# Side-chain replacements in a minibinder against Aeromonas FliT

The target was FliT, a flagellar protein from Aeromonas. Its binding site was an extended, mostly helical surface of hydrophobic side chains interspersed with polar ones, notably glutamines.

Target sequence: MTMAATSLVITDLASQLAANTDLLQHAVNNTDLTEATQLMSERTGILQQIVHISNHLPSPMSADIKGALQQLVEHYLPIEQRLQVQARQQQAEVADQLAKLQRGSKASYAYQRHARN

Starting binder sequence: KKKKKKKKTKVDKKEKKIKKKFKKTKKLSKNFEVSMLFFKLIQVLAKGTGGSKIKKLAKEIIKIMR

Modelled complex:
């Protein structure tokens, strides 16, 4: 694969990542867990392709490609961390809902047993 | 018995719904862990730092995914 062709493929993958990120931010903000999970699966596929191409480049990596990858990480890593925090908060909320349901169920069941005695 | 069975079925249905939602949040969290590791791989590759770090990160991704 030529240097010019590699740069075009990385640029295309970066464009796919940008579009995915926009949709993912929307899905996470709306707590659309099904959509967010699907978008995350697509996202990891995009990132895996970038890793695959980068790992198969001649050493040392050209300054242009190195710069593009560094810029990509600098831009998207903070967004990734913020979205991960949001997803963890949503998980904690659902866990709390489940715990409250289970506590209420146990209390009701215990009361019913005593009422029968 | 009928009243107890009806009440249990209603509570079971609600709990099942929340458990399904919780499973989705766990899958999403797992996907973020994997995605974060891929970003770290790209960072290491761009810096040109040693292959042992790349292998360690790749093994961690495989462990989480499978």

The 66-residue binder laid its first helix along this site, from binder K14 beside target L101 to binder A46 beside target L69. Each candidate was made from the best design so far and compared with it. All structures and outcomes here were predicted by a model and have not been verified by measurement.

## 1. Positions 38 and 47

Replacing F with G at position 38 and K with Q at position 47 was predicted to impair engagement with the target. Binder F38 had rested against target T44, L47, Q48 and V51, whereas glycine only grazed L17 and L47. Position 47 stayed marginal to target K66. Stripping the side chain from a partly hydrophobic patch was the likelier cause, although it was not tested alone. Neither replacement was kept.

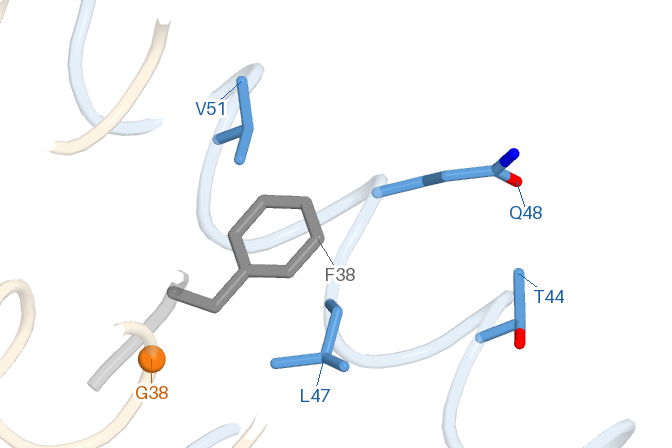
F to G at position 38 beside target T44, L47, Q48 and V51, with the old side chain gray, the new one orange and target residues blue. Throughout, dashed lines are the polar contacts of just the one model drawn; the text goes by what most predictions agree on, which may be fewer bonds.

## 2. Positions 4, 43 and 46

This candidate combined K to L at position 4, Q to L at position 43 and A to S at position 46, and the computed verdict was neutral. Binder L43 retained target V73, S46 retained target L69, and L4, in a loop, only brushed target Q112. Both helical positions appeared to tolerate a change in polarity.

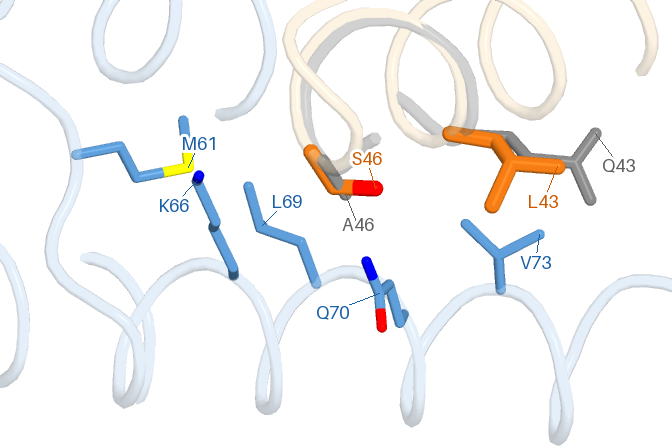
A to S at position 46 and Q to L at position 43, near target L69 and V73.

## 3. Positions 4, 18 and 38

There was reason to expect that K to R at position 4, I to F at position 18 and F to M at position 38 left binding neither stronger nor weaker. Binder M38 kept target T44, L47 and Q48 but lost V51, while F18 added target L101. Binder R4 reached target Q112, though repulsion from nearby target R116 may have offset any benefit.

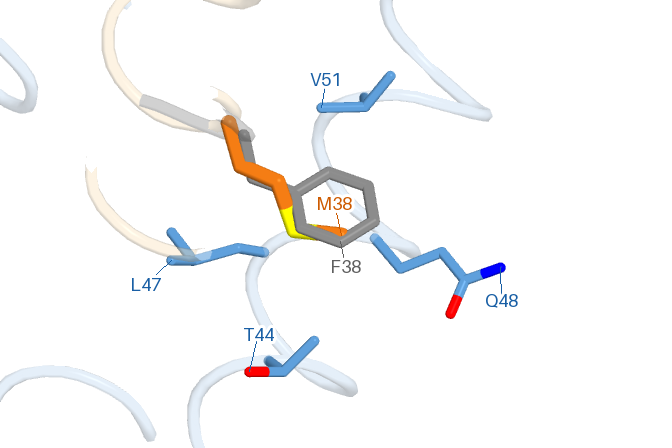
F to M at position 38, with target T44, L47, Q48 and V51.

## 4. Positions 22 and 34

Given F to Y at position 22 and V to A at position 34, the design was predicted to bind much as before. Tyrosine covered target Q91, V94 and A95 as phenylalanine had, its hydroxyl apparently adding little. Alanine gave up only a faint contact with target T44.

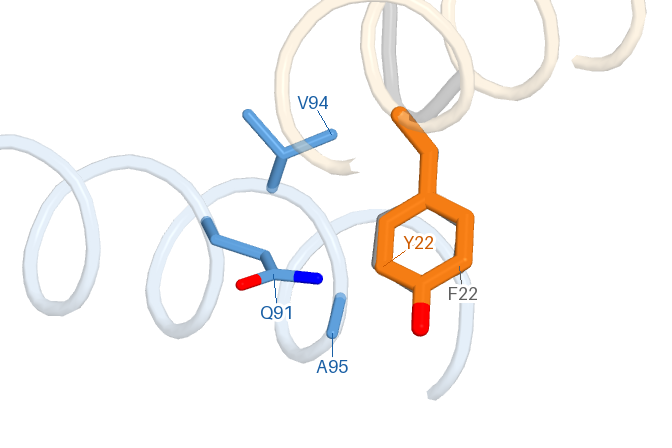
F to Y at position 22, with target Q91, V94 and A95.

## 5. Positions 38 and 46

With F to Y at position 38 and A to P at position 46, modelled affinity was similar to that of the best design so far. Tyrosine preserved the ring's contacts, and proline added target M61 and K66 to L69. Elsewhere, binder F39 lost target L17 and binder L45 lost target S54, possibly cancelling the gains.

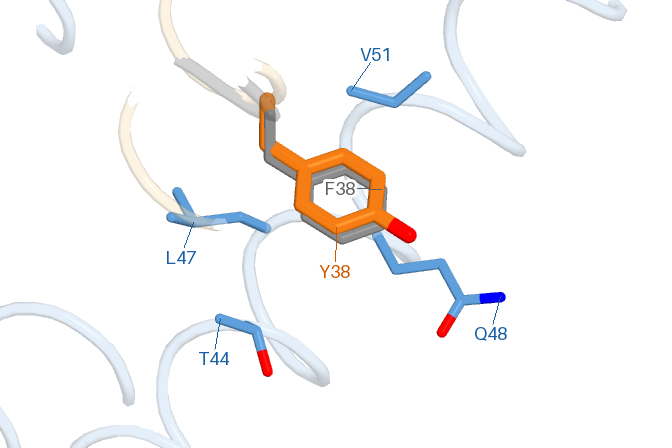
F to Y at position 38, with target T44, L47, Q48 and V51.

## 6. Positions 4 and 35

Taking on K to N at position 4 and S to G at position 35 was expected to preserve engagement. Glycine removed the hydrogen bond from binder S35 to target E80, while N4 merely skimmed target Q112. That bond seemed dispensable, although new contacts elsewhere, including binder F39 with target V73, may have compensated.

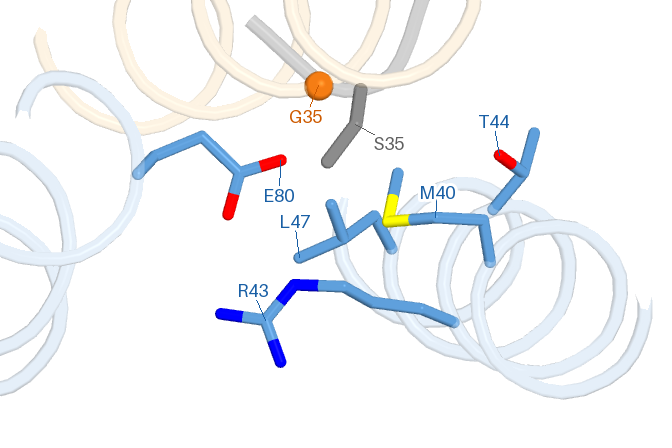
S to G at position 35, near target L47 and E80.

## 7. Positions 11 and 36

The replacements were V to Y at position 11 and M to Q at position 36, and their predicted effect was neutral. Binder Y11 hydrogen-bonded to the backbone of target L101 and S105. Binder Q36 lost methionine's contacts with target L77 and Q81 but bonded to Q84 and, through its backbone, E80. Such bonds compete with water, which may explain the lack of gain.

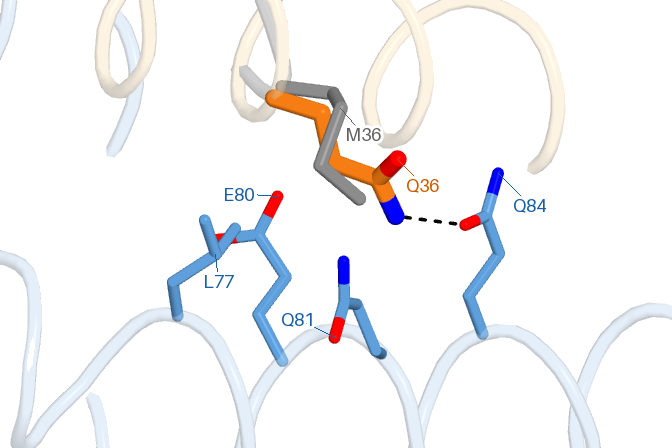
M to Q at position 36, with target L77, E80, Q81 and Q84.

## 8. Positions 38 and 42

Neither stronger nor weaker binding was expected from F to L at position 38 with I to V at position 42. Both smaller side chains lost target V51. Leucine still met target T44, L47 and Q48, and valine still met I50, L69 and V73, suggesting that this reduced coverage sufficed.

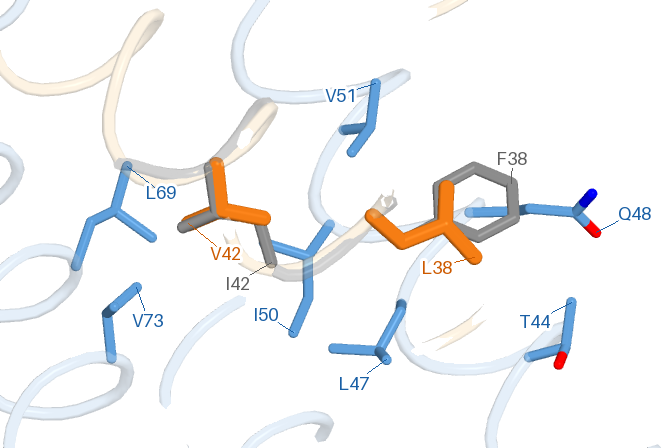
I to V at position 42 and F to L at position 38, near target L47, I50, V51, L69 and V73.

## 9. Positions 18, 32 and 36

Given I to T at position 18, F to L at position 32 and M to V at position 36, the design was predicted to bind better. Binder T18 added target L101 to Q97 and L98. Binder L32 kept target M40, E80, L83 and Q84 but lost A87, and V36 kept target E80 and Q81 but lost L77.

Binder S35 also settled against target E80, so smaller side chains may have let the helix seat more comfortably. No single replacement could be credited, and all three were carried forward.

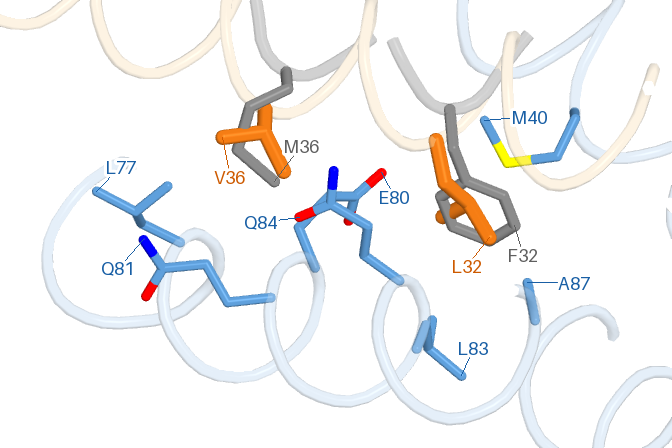
F to L at position 32 and M to V at position 36, near target M40, E80, Q81, L83 and Q84.

## 10. Positions 38 and 65

With F to R at position 38 and M to E at position 65, computed affinity was higher than for the best design so far. Binder R38 kept target L47, Q48 and V51 but lost T44, which E65 in the binder's second helix now grazed. Methionine there had made no steady contact. Binder K40 also gained target L77.

Arginine's aliphatic stem and charged tip may suit a patch of mixed polarity, but no new salt bridge appeared, and the contacts did not clearly explain the gain. Both replacements were carried forward.

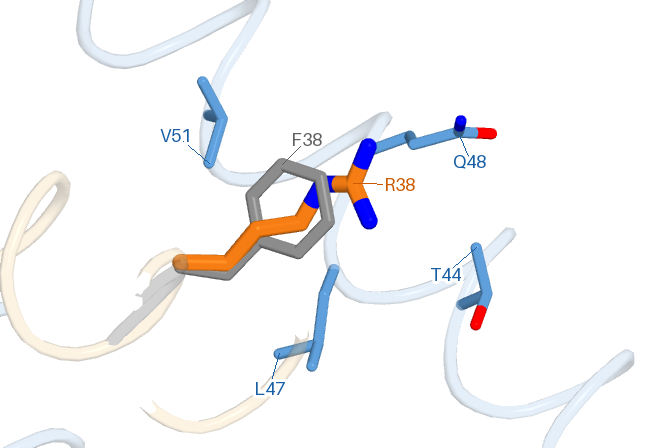
F to R at position 38, with target T44, L47, Q48 and V51.

## 11. Positions 21 and 31

Adopting K to R at position 21 and N to Q at position 31 preserved predicted engagement. The longer glutamine kept target M40 and formed hydrogen bonds to target S41 and the T37 backbone. Binder R21 lost target V94 and binder R38 lost target V51, perhaps balancing those bonds.

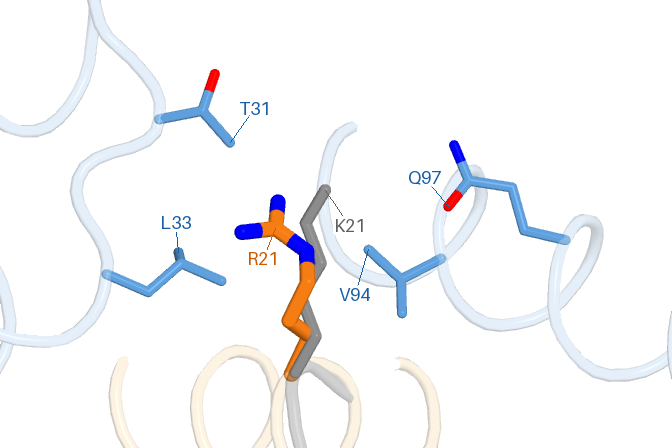
K to R at position 21, near target L33 and V94.

## 12. Positions 25 and 27

This candidate carried T to A at position 25 and K to L at position 27, and was modelled as neutral for binding. Alanine kept target L33 and Q91 but lost Q90 and V94, and leucine lost lysine's contact with target T37. New contacts of binder K26 with target Q91 and binder S29 with target A87 may have compensated.

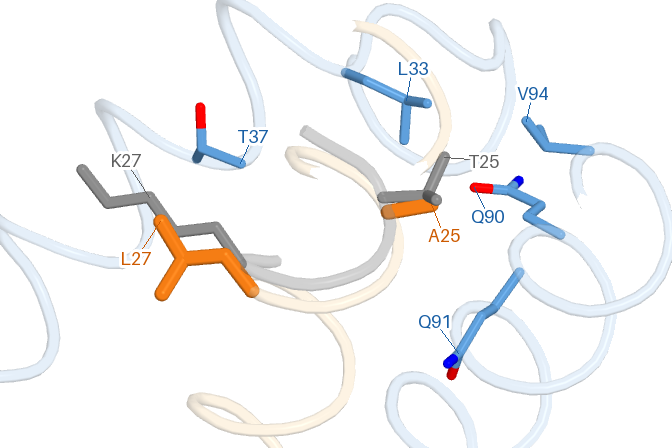
T to A at position 25 and K to L at position 27, near target L33, T37, Q91 and V94.

## 13. Positions 21, 39 and 43

Together, K to R at position 21, F to L at position 39 and Q to R at position 43 were expected to leave binding about as strong. Binder L39 lost target L17 and L72, gained V73, and kept L47, Y76, L77 and E80, apparently enough to stand in for the ring. Binder R43 stayed against target V73, while R21 again lost target V94.

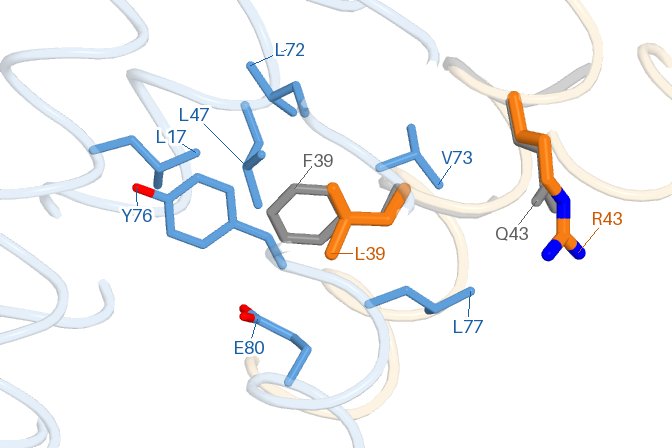
F to L at position 39 and Q to R at position 43, near target L47, V73, Y76 and L77.

## 14. Positions 22 and 31

Given F to L at position 22 and N to Q at position 31, the design was predicted to bind about equally well. Leucine retained target V94 and A95 but lost Q91, which binder K26 picked up. Binder Q31 again bonded to target S41 and the T37 backbone, without evident net benefit.

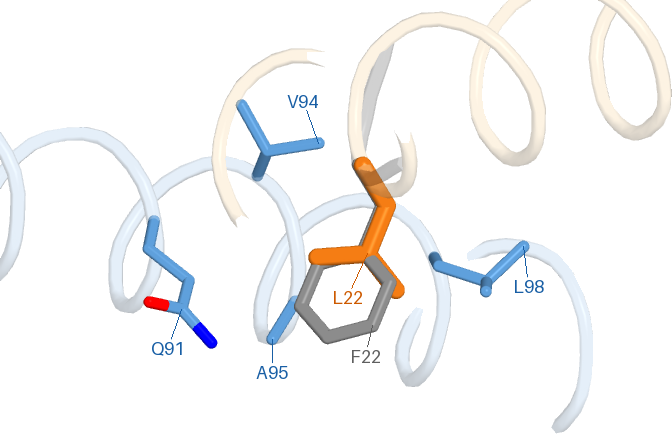
F to L at position 22, with target Q91, V94, A95 and L98.

## 15. Positions 22 and 36

For F to L at position 22 with V to T at position 36, computed affinity was similar. Leucine again held target V94 and A95. Threonine, shaped like valine but more polar, made only light contact with target E80, Q81 and Q84, suggesting that close packing there was not essential.

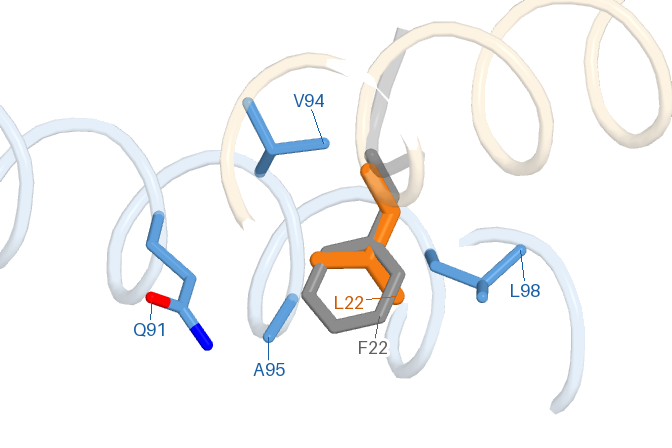
F to L at position 22, beside target Q91, V94, A95 and L98.

## 16. Positions 14, 29 and 39

With K to A at position 14, S to A at position 29 and F to L at position 39, engagement was predicted to be preserved. Binder A14 still reached target L101, and A29 traded a hydrogen bond to target Q91 for nonpolar contact with A87, plausibly an even exchange. Binder L39 again gave up target L17 and L72.

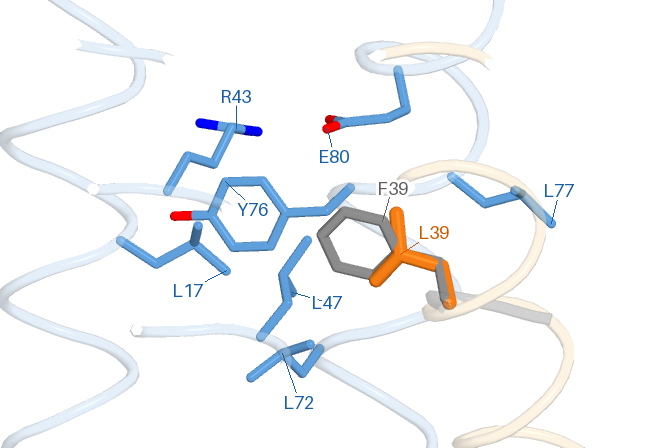
F to L at position 39, near target L17, L47, L72, Y76 and L77.

## 17. Positions 22 and 33

The replacements were F to H at position 22 and E to D at position 33, and the computed verdict was neutral. Histidine kept target V94 and A95 and exchanged Q91 for L98. Where glutamate had only brushed target Q84, aspartate hydrogen-bonded to it and formed a salt bridge with target R88. The cost of shedding water from these groups may have absorbed the benefit.

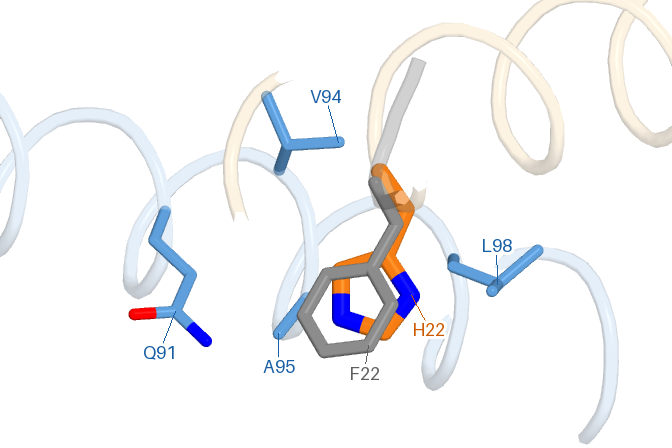
F to H at position 22, with target Q91, V94, A95 and L98.

## 18. Positions 39 and 43

There was reason to expect that F to L at position 39 and Q to R at position 43 made binding neither stronger nor weaker. Leucine exchanged target L17 and L72 for V73, which arginine also touched, as glutamine had. This matched candidate 13 and suggested that the replacement at position 21 had mattered little there.

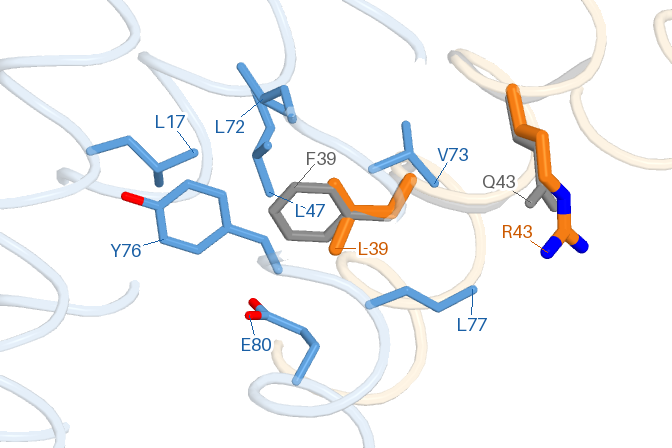
F to L at position 39 and Q to R at position 43, near target L17, L47, L72 and V73.

## 19. Positions 38, 39 and 45

Given R to M at position 38, F to W at position 39 and L to V at position 45, the design was predicted to bind worse. Methionine kept arginine's contacts, and tryptophan added target V73 and a hydrogen bond to target E80. However, binder V45 lost target N55 and binder A46 lost target L69.

The bulky indole or the shorter valine may have loosened this end of the helix, and losing arginine's charge may also have mattered. These causes could not be separated, and the candidate was set aside.

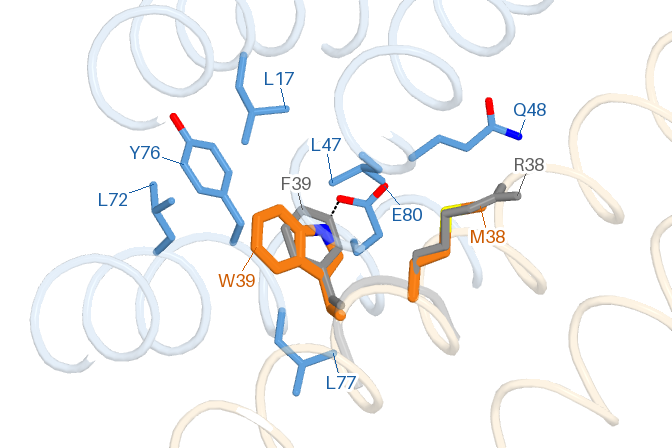
F to W at position 39 and R to M at position 38, near target L47, Q48, Y76, L77 and E80.

## The resulting design

Candidate 10 was the best overall and was predicted to bind better than the starting design. It carried I to T at position 18, F to L at position 32, M to V at position 36, F to R at position 38 and M to E at position 65. Its interface was modelled with confidence.

Final binder sequence: KKKKKKKKTKVDKKEKKTKKKFKKTKKLSKNLEVSVLRFKLIQVLAKGTGGSKIKKLAKEIIKIER

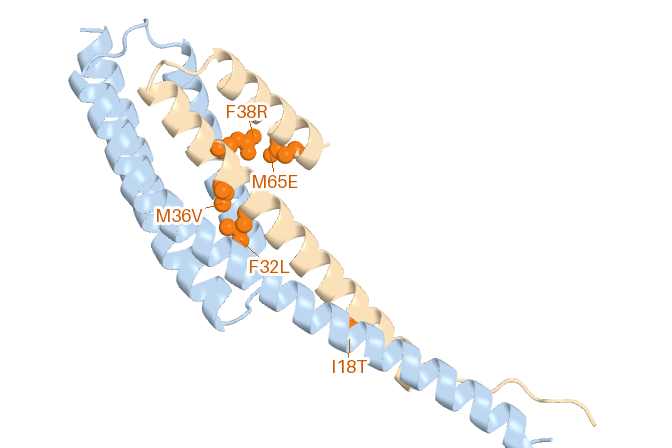
The final complex, with the target pale blue, the binder pale orange and side chains that differ from the start as orange spheres.

## What the predictions favored against FliT

The predictions favored a long helix with moderately sized hydrophobic side chains at its core contacts. Binder L28 and L32 met the region around target M40, binder F39 sat among target L47, Y76 and L77, and binder I42 covered target I50, V51, L69 and V73. Leucine at position 39 and valine at position 42 were tolerated. Binder position 22 covered target V94 and A95 comparably as F, Y, L or H.

The smaller T18, L32 and V36 were favored as a set in the binder, and R38 and E65 as a pair. Position 38 appeared to need a side chain long enough to cover target L47 and Q48, but not an aromatic one. Candidates with extra hydrogen bonds from binder positions 11, 31, 33 or 36, or a salt bridge from position 33, showed no net predicted gain.

The predictions argued against glycine at position 38, tested only alongside glutamine at position 47, and against combining M38, W39 and V45 in the binder.